Engineer: A tryptophan ringed by antibody residues marks this site on the transcriptional coactivator p15 (PC4) C-terminal domain-containing protein from Nitrospira.

The target is: MAPQDKKPKPVTTLRCSGIKASIWKNEGMNGPFYNVTVTRSYKGQDGVWKNSESFGLADLEALLVVAQQAKLWVTERSER

The starting Fv is: VH: QITLKESGPTLVKPTQTLTLTCTFSGFSLADVVPEVSWIRQPPGKALEWLASIHGTGIKDYNPSLKSRLTVTKDTSKNQVVLTMTNMDPVDTATYYCAREIFTSTPYWGQGTLVTVSS VL: DIQMTQSPSSLSTSVGDRVTITCRASQDINDDLAWYQQKPGKAPKLLIYDTDNLASGVASRFSGSGSGTDFTFTISSLQPEDVATYFCQQDLSPYGTFGQGTKLEIK

Here is the predicted structure of the unmutated complex.
Amino acid sequence: MAPQDKKPKPVTTLRCSGIKASIWKNEGMNGPFYNVTVTRSYKGQDGVWKNSESFGLADLEALLVVAQQAKLWVTERSER
Amino acid sequence: QITLKESGPTLVKPTQTLTLTCTFSGFSLADVVPEVSWIRQPPGKALEWLASIHGTGIKDYNPSLKSRLTVTKDTSKNQVVLTMTNMDPVDTATYYCAREIFTSTPYWGQGTLVTVSS
Amino acid sequence: DIQMTQSPSSLSTSVGDRVTITCRASQDINDDLAWYQQKPGKAPKLLIYDTDNLASGVASRFSGSGSGTDFTFTISSLQPEDVATYFCQQDLSPYGTFGQGTKLEIK
């Protein structure tokens, strides 16, 4: 990774159970816009906590929660 | 404005079951699917997360204490209830409820001290 | 599971001094670390989230740095109102764990 003055980071994150959504602010031609990334935290066989971008059936309700909350957050700030 | 307040007994005997209630205002478990968590702090020691409940009914428990904990909600009363069985003097702590769905804006209750002794 | 080890356990220094507190995680936690301030009889107050983001309304003399397993909390110039206990918390796992705290006093 090349050195930089500042590394990008989300403007906020939110969590439901082991599911985390990160919200990123970007600059576009028509002003700022937001993107959302989602990860699932799980404990591996070695006892170490890790992140995954795959979701099983048991994770989907929590995924819907963080997606809904992220949508509400972005919507509120985009409609000003 | 969002507020949370813990209530329940301040003195419990060993082996008894503790029941604590978190009463909140400024949000609803039915509307925003918020999470309410219980955290405790023994005197002079670190905070320890106990359990969480979401508006959808999703619950999470500290695995080391899971057999002793139950968290429930009453959406119409804006309440979340924690039950902890088989109390022991080592469970003496200040118990907090908190709302945290965004990592940047947690809200905490004032806490209630629960003493477990004969 | 993830254990947070804070250093030092207590610190006594003078108004205007630079304060540094460290926190070590038992595994890589990326940037998922928060710092809290707690005064006697009060609930913890969030100062810093995601390693280095200041919470709303928090003074700029507070800062955080680090990544992975080693994290640092800094007060650039200690003020009298900063007397408190400071905790780190990891937020990688769903049942985040806290450091044991650092009690900060003024000489």

Analyst: Every structure and binding outcome here is a computed prediction, with no measurement behind it. Numbering runs sequentially along each chain. Antibody residues carry VH or VL; all others are the target's.

Engineer: VH E35 grazes R15, VL D32 forms a salt bridge with K20, and VL S93 rests on that tryptophan, W49. Would you keep or drop VH E35L with VL D32T/S93R?

Analyst: Drop it; predicted binding suffers. The pose shifts, and VL R93 hydrogen-bonds to N51 but sits near K20. Trading attraction to that lysine for repulsion may contribute.

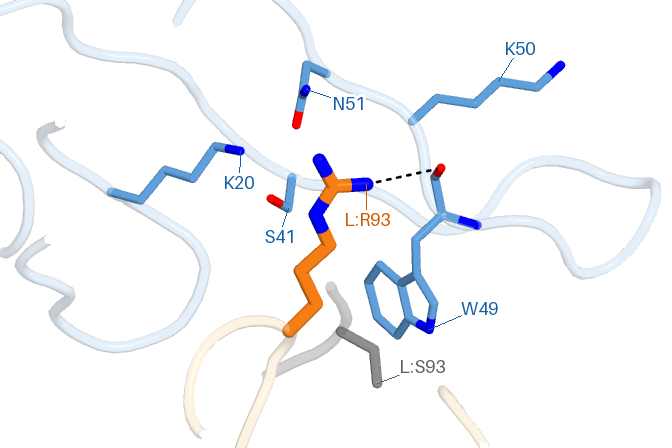
VL S93R near K20, W49 and N51, with the old side chain gray, the new orange and target residues blue. Dashes in these pictures mark polar contacts in a single prediction; only those that persist from model to model count as bonds in the text.

Engineer: VH I101 touches L14, R15 and Q69; VH F102 touches T12, L14 and W73; VL Q27 meets V48 and W49. What happens with VH I101H/F102Y and VL Q27L?

Analyst: Predicted binding falls sharply. No reliable pose emerges, so contacts cannot say why.

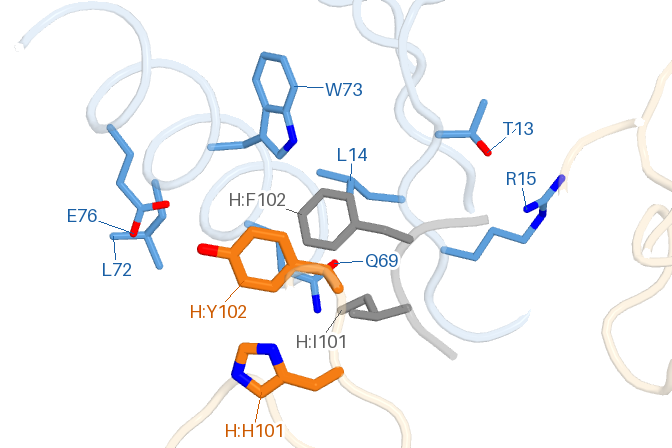
VH I101H/F102Y near L14, R15, Q69 and W73.

Engineer: Would VL S93V alone, against W49, count as affinity-maturing?

Analyst: No, it erodes predicted affinity. Valine still touches W49, but VL L92 and VL P94 no longer do. Its branched side chain may crowd these particular neighbors.

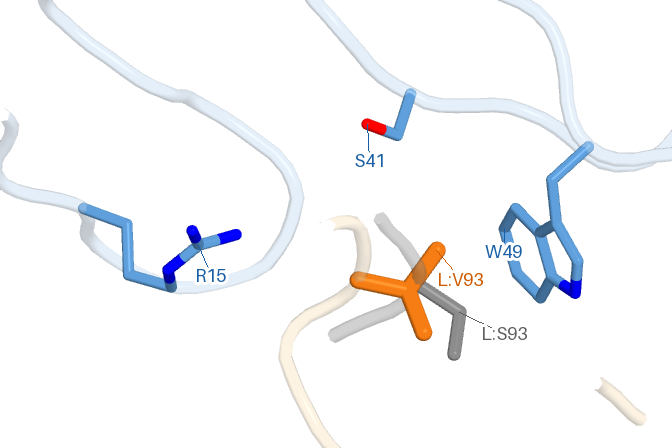
VL S93V near R15, S41 and W49.

Engineer: Would you keep VL S93Y, at the same W49 contact?

Analyst: Drop it; modelled binding weakens. Tyrosine reaches S41, W49 and N51, but VL L92 loses W49 and its backbone hydrogen bond to S41. The gains apparently don't repay that disruption.

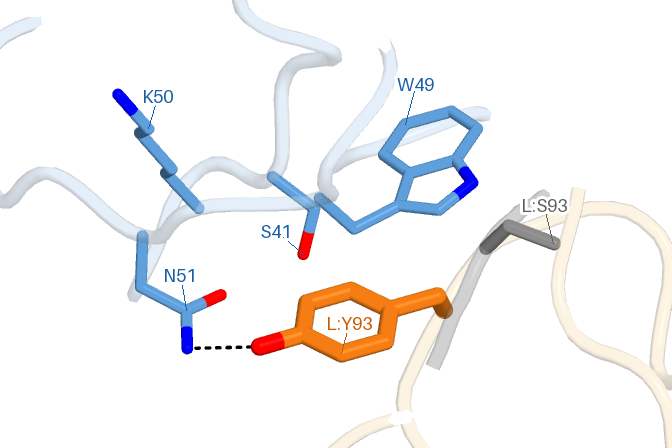
VL S93Y near S41, W49 and N51.

Engineer: VL N53 hydrogen-bonds to K9, while VL S93 and VL Y95 lie against W49. How does binding respond to VL N53D/S93T/Y95D?

Analyst: It is expected to go down. VL D53 forms a salt bridge with K9, but VL D95 and VL L92 lack W49 contact. Thinner packing around the tryptophan is a plausible cause.

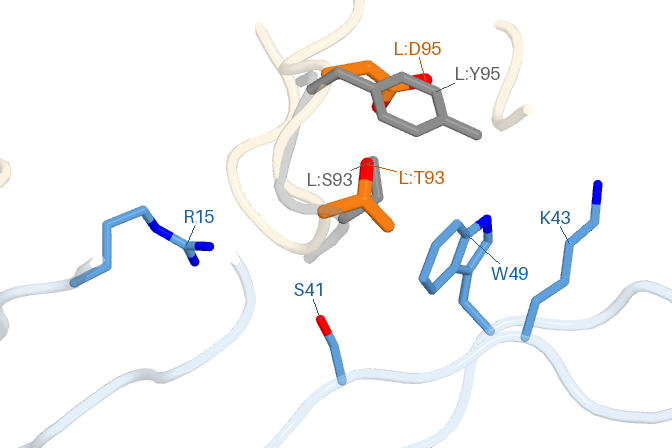
VL S93T/Y95D near S41, K43 and W49.

Engineer: VL Q27 bonds to W49's backbone, VL D32 pairs with K20, and VL P94 touches S17, G18 and W49. Does VL Q27L/D32Y/P94Q mature affinity?

Analyst: No, predicted affinity erodes severely. The antibody's placement is too uncertain to blame any one replacement.

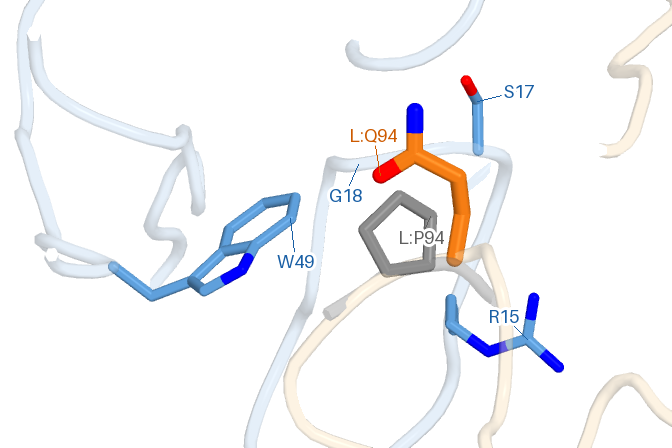
VL P94Q near S17, G18 and W49.

Engineer: VL D31 makes a salt bridge with K7. Keep or drop VL D31Y?

Analyst: Keep it; predicted binding improves, and this becomes the template. Tyrosine lies along K7, P8 and K9 and hydrogen-bonds to K7's backbone. Its ring probably suits the proline and the lysines' hydrocarbon stems. Elsewhere, VL D32 gains a salt bridge with R15, while VH F102 leaves T12 and W73.

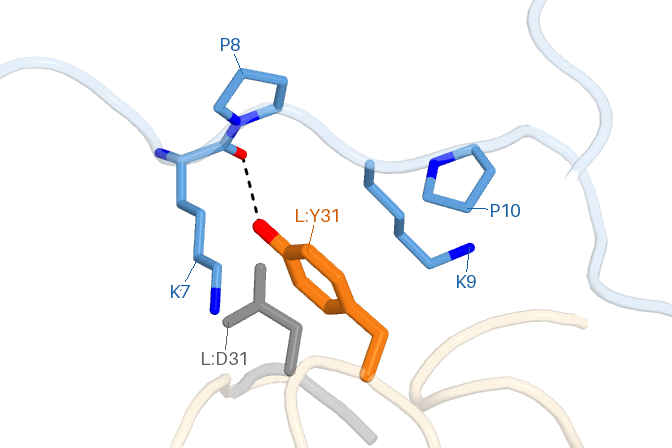
VL D31Y near K7, P8 and K9.

Engineer: Now VH T103 touches L14, VL Q27 holds V48 and W49, and VL D50 bonds with K9, T12, T13 and R15. What happens with VH T103W and VL Q27Y/D50T?

Analyst: Computed binding drops steeply. VH W103 reaches L72 and W73, but VL Y27 leaves W49, and R15 loses its salt bridges to VL positions 32 and 50. Those losses probably outweigh the added packing.

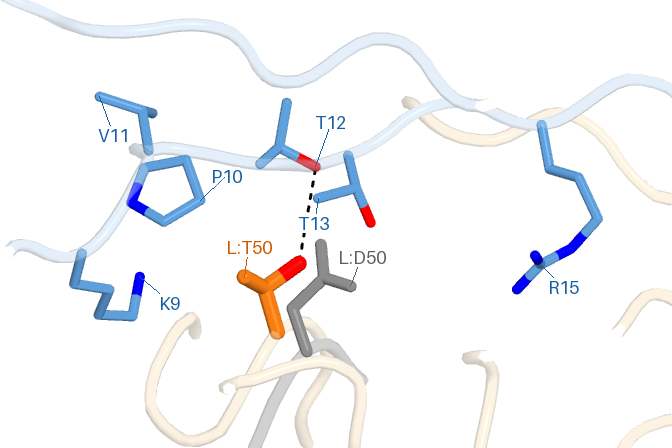
VL D50T near K9, T12, T13 and R15.

Engineer: Is VL Q27L alone, at V48 and W49, affinity-maturing?

Analyst: No, modelled affinity declines. Leucine touches W49, but its side chain cannot hydrogen-bond to the backbone there, which may explain the cost. Salt bridges to R15 also disappear.

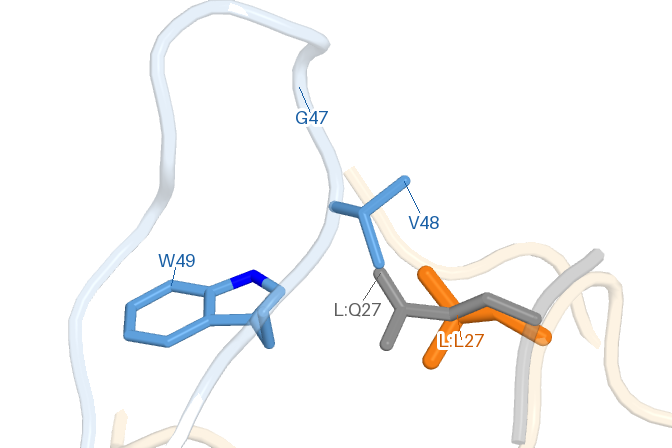
VL Q27L near G47, V48 and W49.

Engineer: VL Y95 leans on W49. Would you keep VL Y95W?

Analyst: Either way; predicted binding doesn't shift, so the template stays. Tryptophan preserves the contact, suggesting either aromatic ring serves.

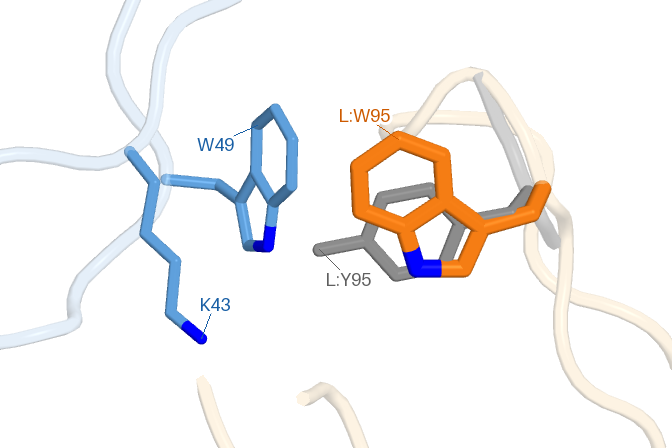
VL Y95W near K43 and W49.

Engineer: VH F102 currently touches L14, V65 and Q69 and bonds to R15's backbone. What does VH F102Y do to binding?

Analyst: It is expected to stay put, and the template is unchanged. Tyrosine keeps L14 and Q69 and exchanges V65 and R15 for W73, apparently an even trade.

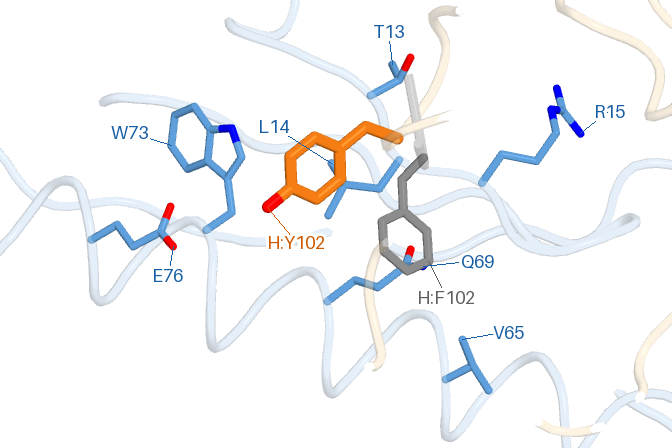
VH F102Y near L14, V65, Q69 and W73.

Engineer: VH V33 sits against Q69. Would VH V33H mature affinity?

Analyst: No, predicted affinity stays flat, so valine remains. Histidine touches L72 instead, and one helix contact seems as useful as the other.

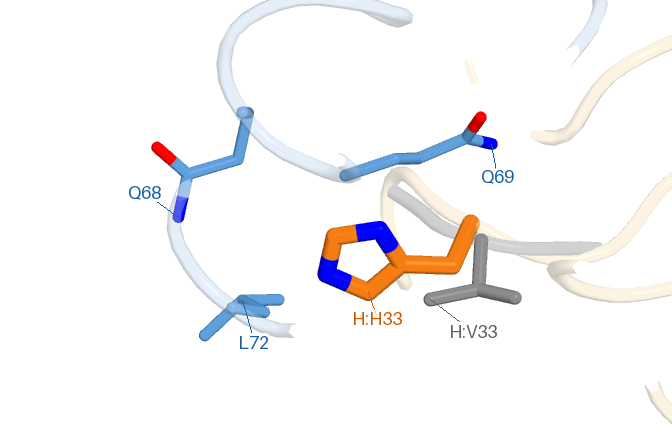
VH V33H near Q68, Q69 and L72.

Engineer: VL D91 contacts R15, VL L92 contacts S41 and W49, and VH F102 still meets L14, R15, V65 and Q69. Keep or drop VH F102Y with VL D91E/L92Y?

Analyst: Keep it; modelled binding improves, and all three replacements join the template. VL E91 adds a salt bridge to R15, plausibly through its longer reach. VL Y92 lies on W49 and hydrogen-bonds to N51 and, through its backbone, K20. VH Y102 reaches W73 but is neutral alone, so the gain probably comes from the VL pair or the combination.

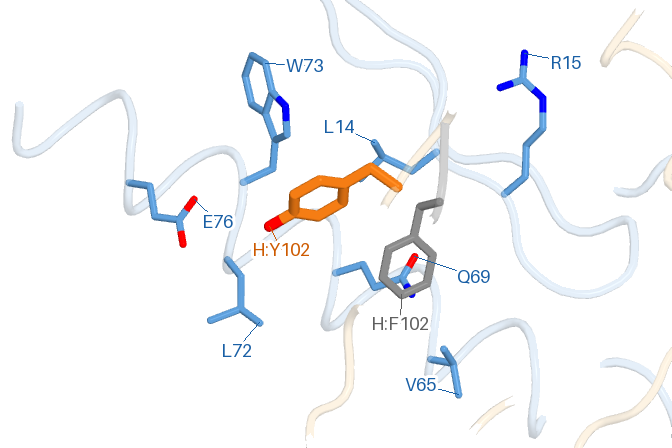
VH F102Y near L14, Q69 and W73.

Engineer: VL N30 hydrogen-bonds to K7, VL Y31 covers K7 through K9, and VL Y49 brushes T12. What happens with VL N30R/Y31L/Y49A?

Analyst: Predicted binding goes far down. VL L31 retains only K9, the other two make no lasting contact, and VL D28 loses its salt bridge to K7. Releasing this loop, and adding positive charge near its lysines, may be responsible.

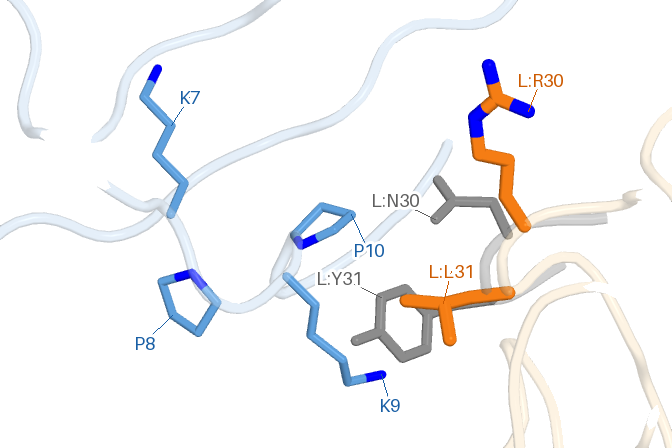
VL N30R/Y31L near K7, P8 and K9.

Engineer: VL P94 touches G18 and W49. Is VL P94L affinity-maturing?

Analyst: No, computed affinity is level, and proline stays. Leucine touches S17 and W49, seemingly equivalent nonpolar packing.

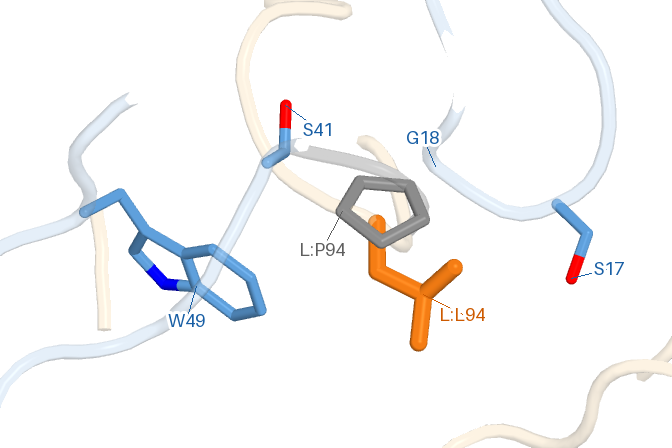
VL P94L near S17, G18 and W49.

Engineer: VH E100 has no stable contact, and VL N53 bonds to V11's backbone. Would you keep VH E100D with VL N53D/P94L, replacing that same proline?

Analyst: Either way; predicted binding holds, as does the template. VL L94 again meets S17 and W49, and VH D100 stays unengaged. VL D53 swaps the V11 bond for a K9 salt bridge, perhaps of similar worth.

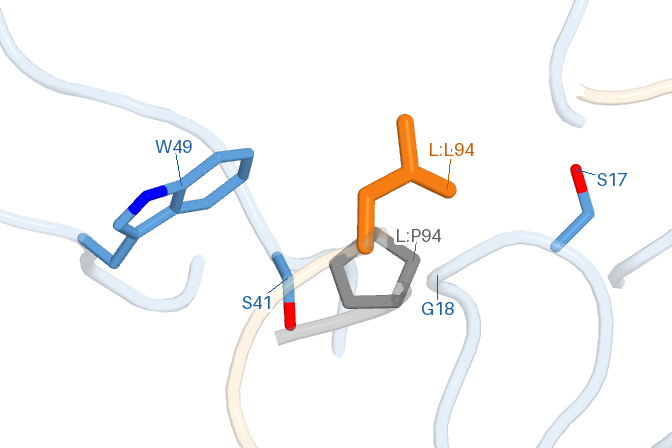
VL P94L near S17, S41 and W49.

Engineer: VH D60 hydrogen-bonds to S17, VL D52 pairs with K9, and VL Y92 meets K20, W49 and N51. What happens with VH D60R and VL D52N/Y92F?

Analyst: Binding is predicted to stay put, so none is adopted. VH R60 still touches S17, VL N52 hydrogen-bonds to K9, and VL F92 spreads over W49, K50 and N51. That packing may offset the lost polar interactions.

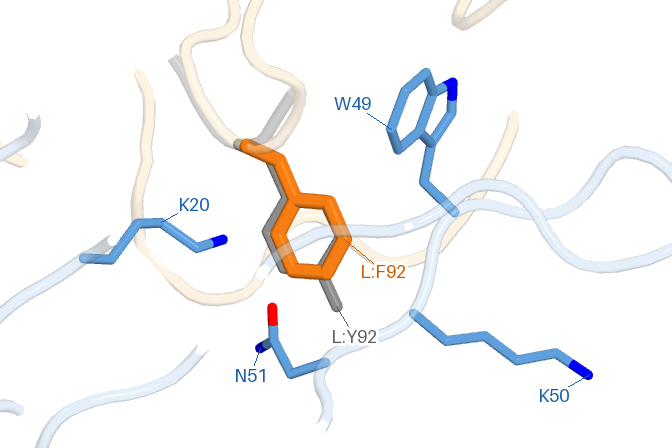
VL Y92F near K20, W49, K50 and N51.

Engineer: VL S93 still rests on W49. Would VL S93V mature affinity on this template?

Analyst: No, predicted affinity stays flat, and serine remains. Valine touches W49 and VL P94 again loses it, but VL Y92 holds on where leucine lets go. That may be why the earlier penalty disappears.

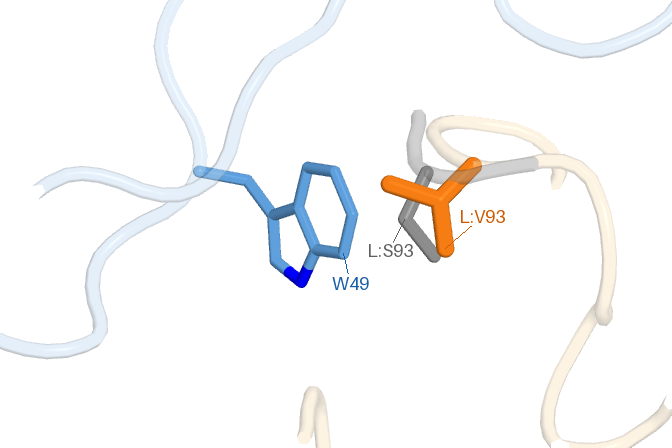
VL S93V beside W49.

Engineer: Which variant is best overall?

Analyst: VH F102Y with VL D31Y/D91E/L92Y, which has a confidently modelled interface and is predicted to bind far better than the start.

Its sequence is: VH: QITLKESGPTLVKPTQTLTLTCTFSGFSLADVVPEVSWIRQPPGKALEWLASIHGTGIKDYNPSLKSRLTVTKDTSKNQVVLTMTNMDPVDTATYYCAREIYTSTPYWGQGTLVTVSS VL: DIQMTQSPSSLSTSVGDRVTITCRASQDINYDLAWYQQKPGKAPKLLIYDTDNLASGVASRFSGSGSGTDFTFTISSLQPEDVATYFCQQEYSPYGTFGQGTKLEIK

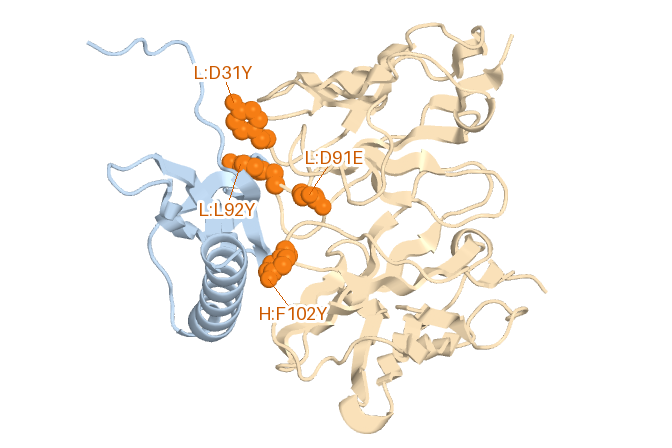
The final complex, with the target pale blue, the antibody pale orange, and VH F102Y and VL D31Y/D91E/L92Y as orange spheres.

Engineer: What does this target want from a binder?

Analyst: The predictions favor tyrosine at VL 31 along the K7 to K9 loop, the only gain traced to a single replacement. They favor acidic side chains at VL 32, 50 and 91 around R15, though that evidence comes from combined replacements. Around W49, they favor glutamine at VL 27 for its hydrogen bond, aromatic rings at VL 92 and 95, and a small residue at VL 93, with proline or leucine at VL 94. Phenylalanine or tyrosine at VH 102 covers L14 and Q69.

They argue against bulk at VL 93, stripping contacts from the lysine loop, and removing acids near R15 and K20. A new contact seems to help little when it pushes its neighbors off W49.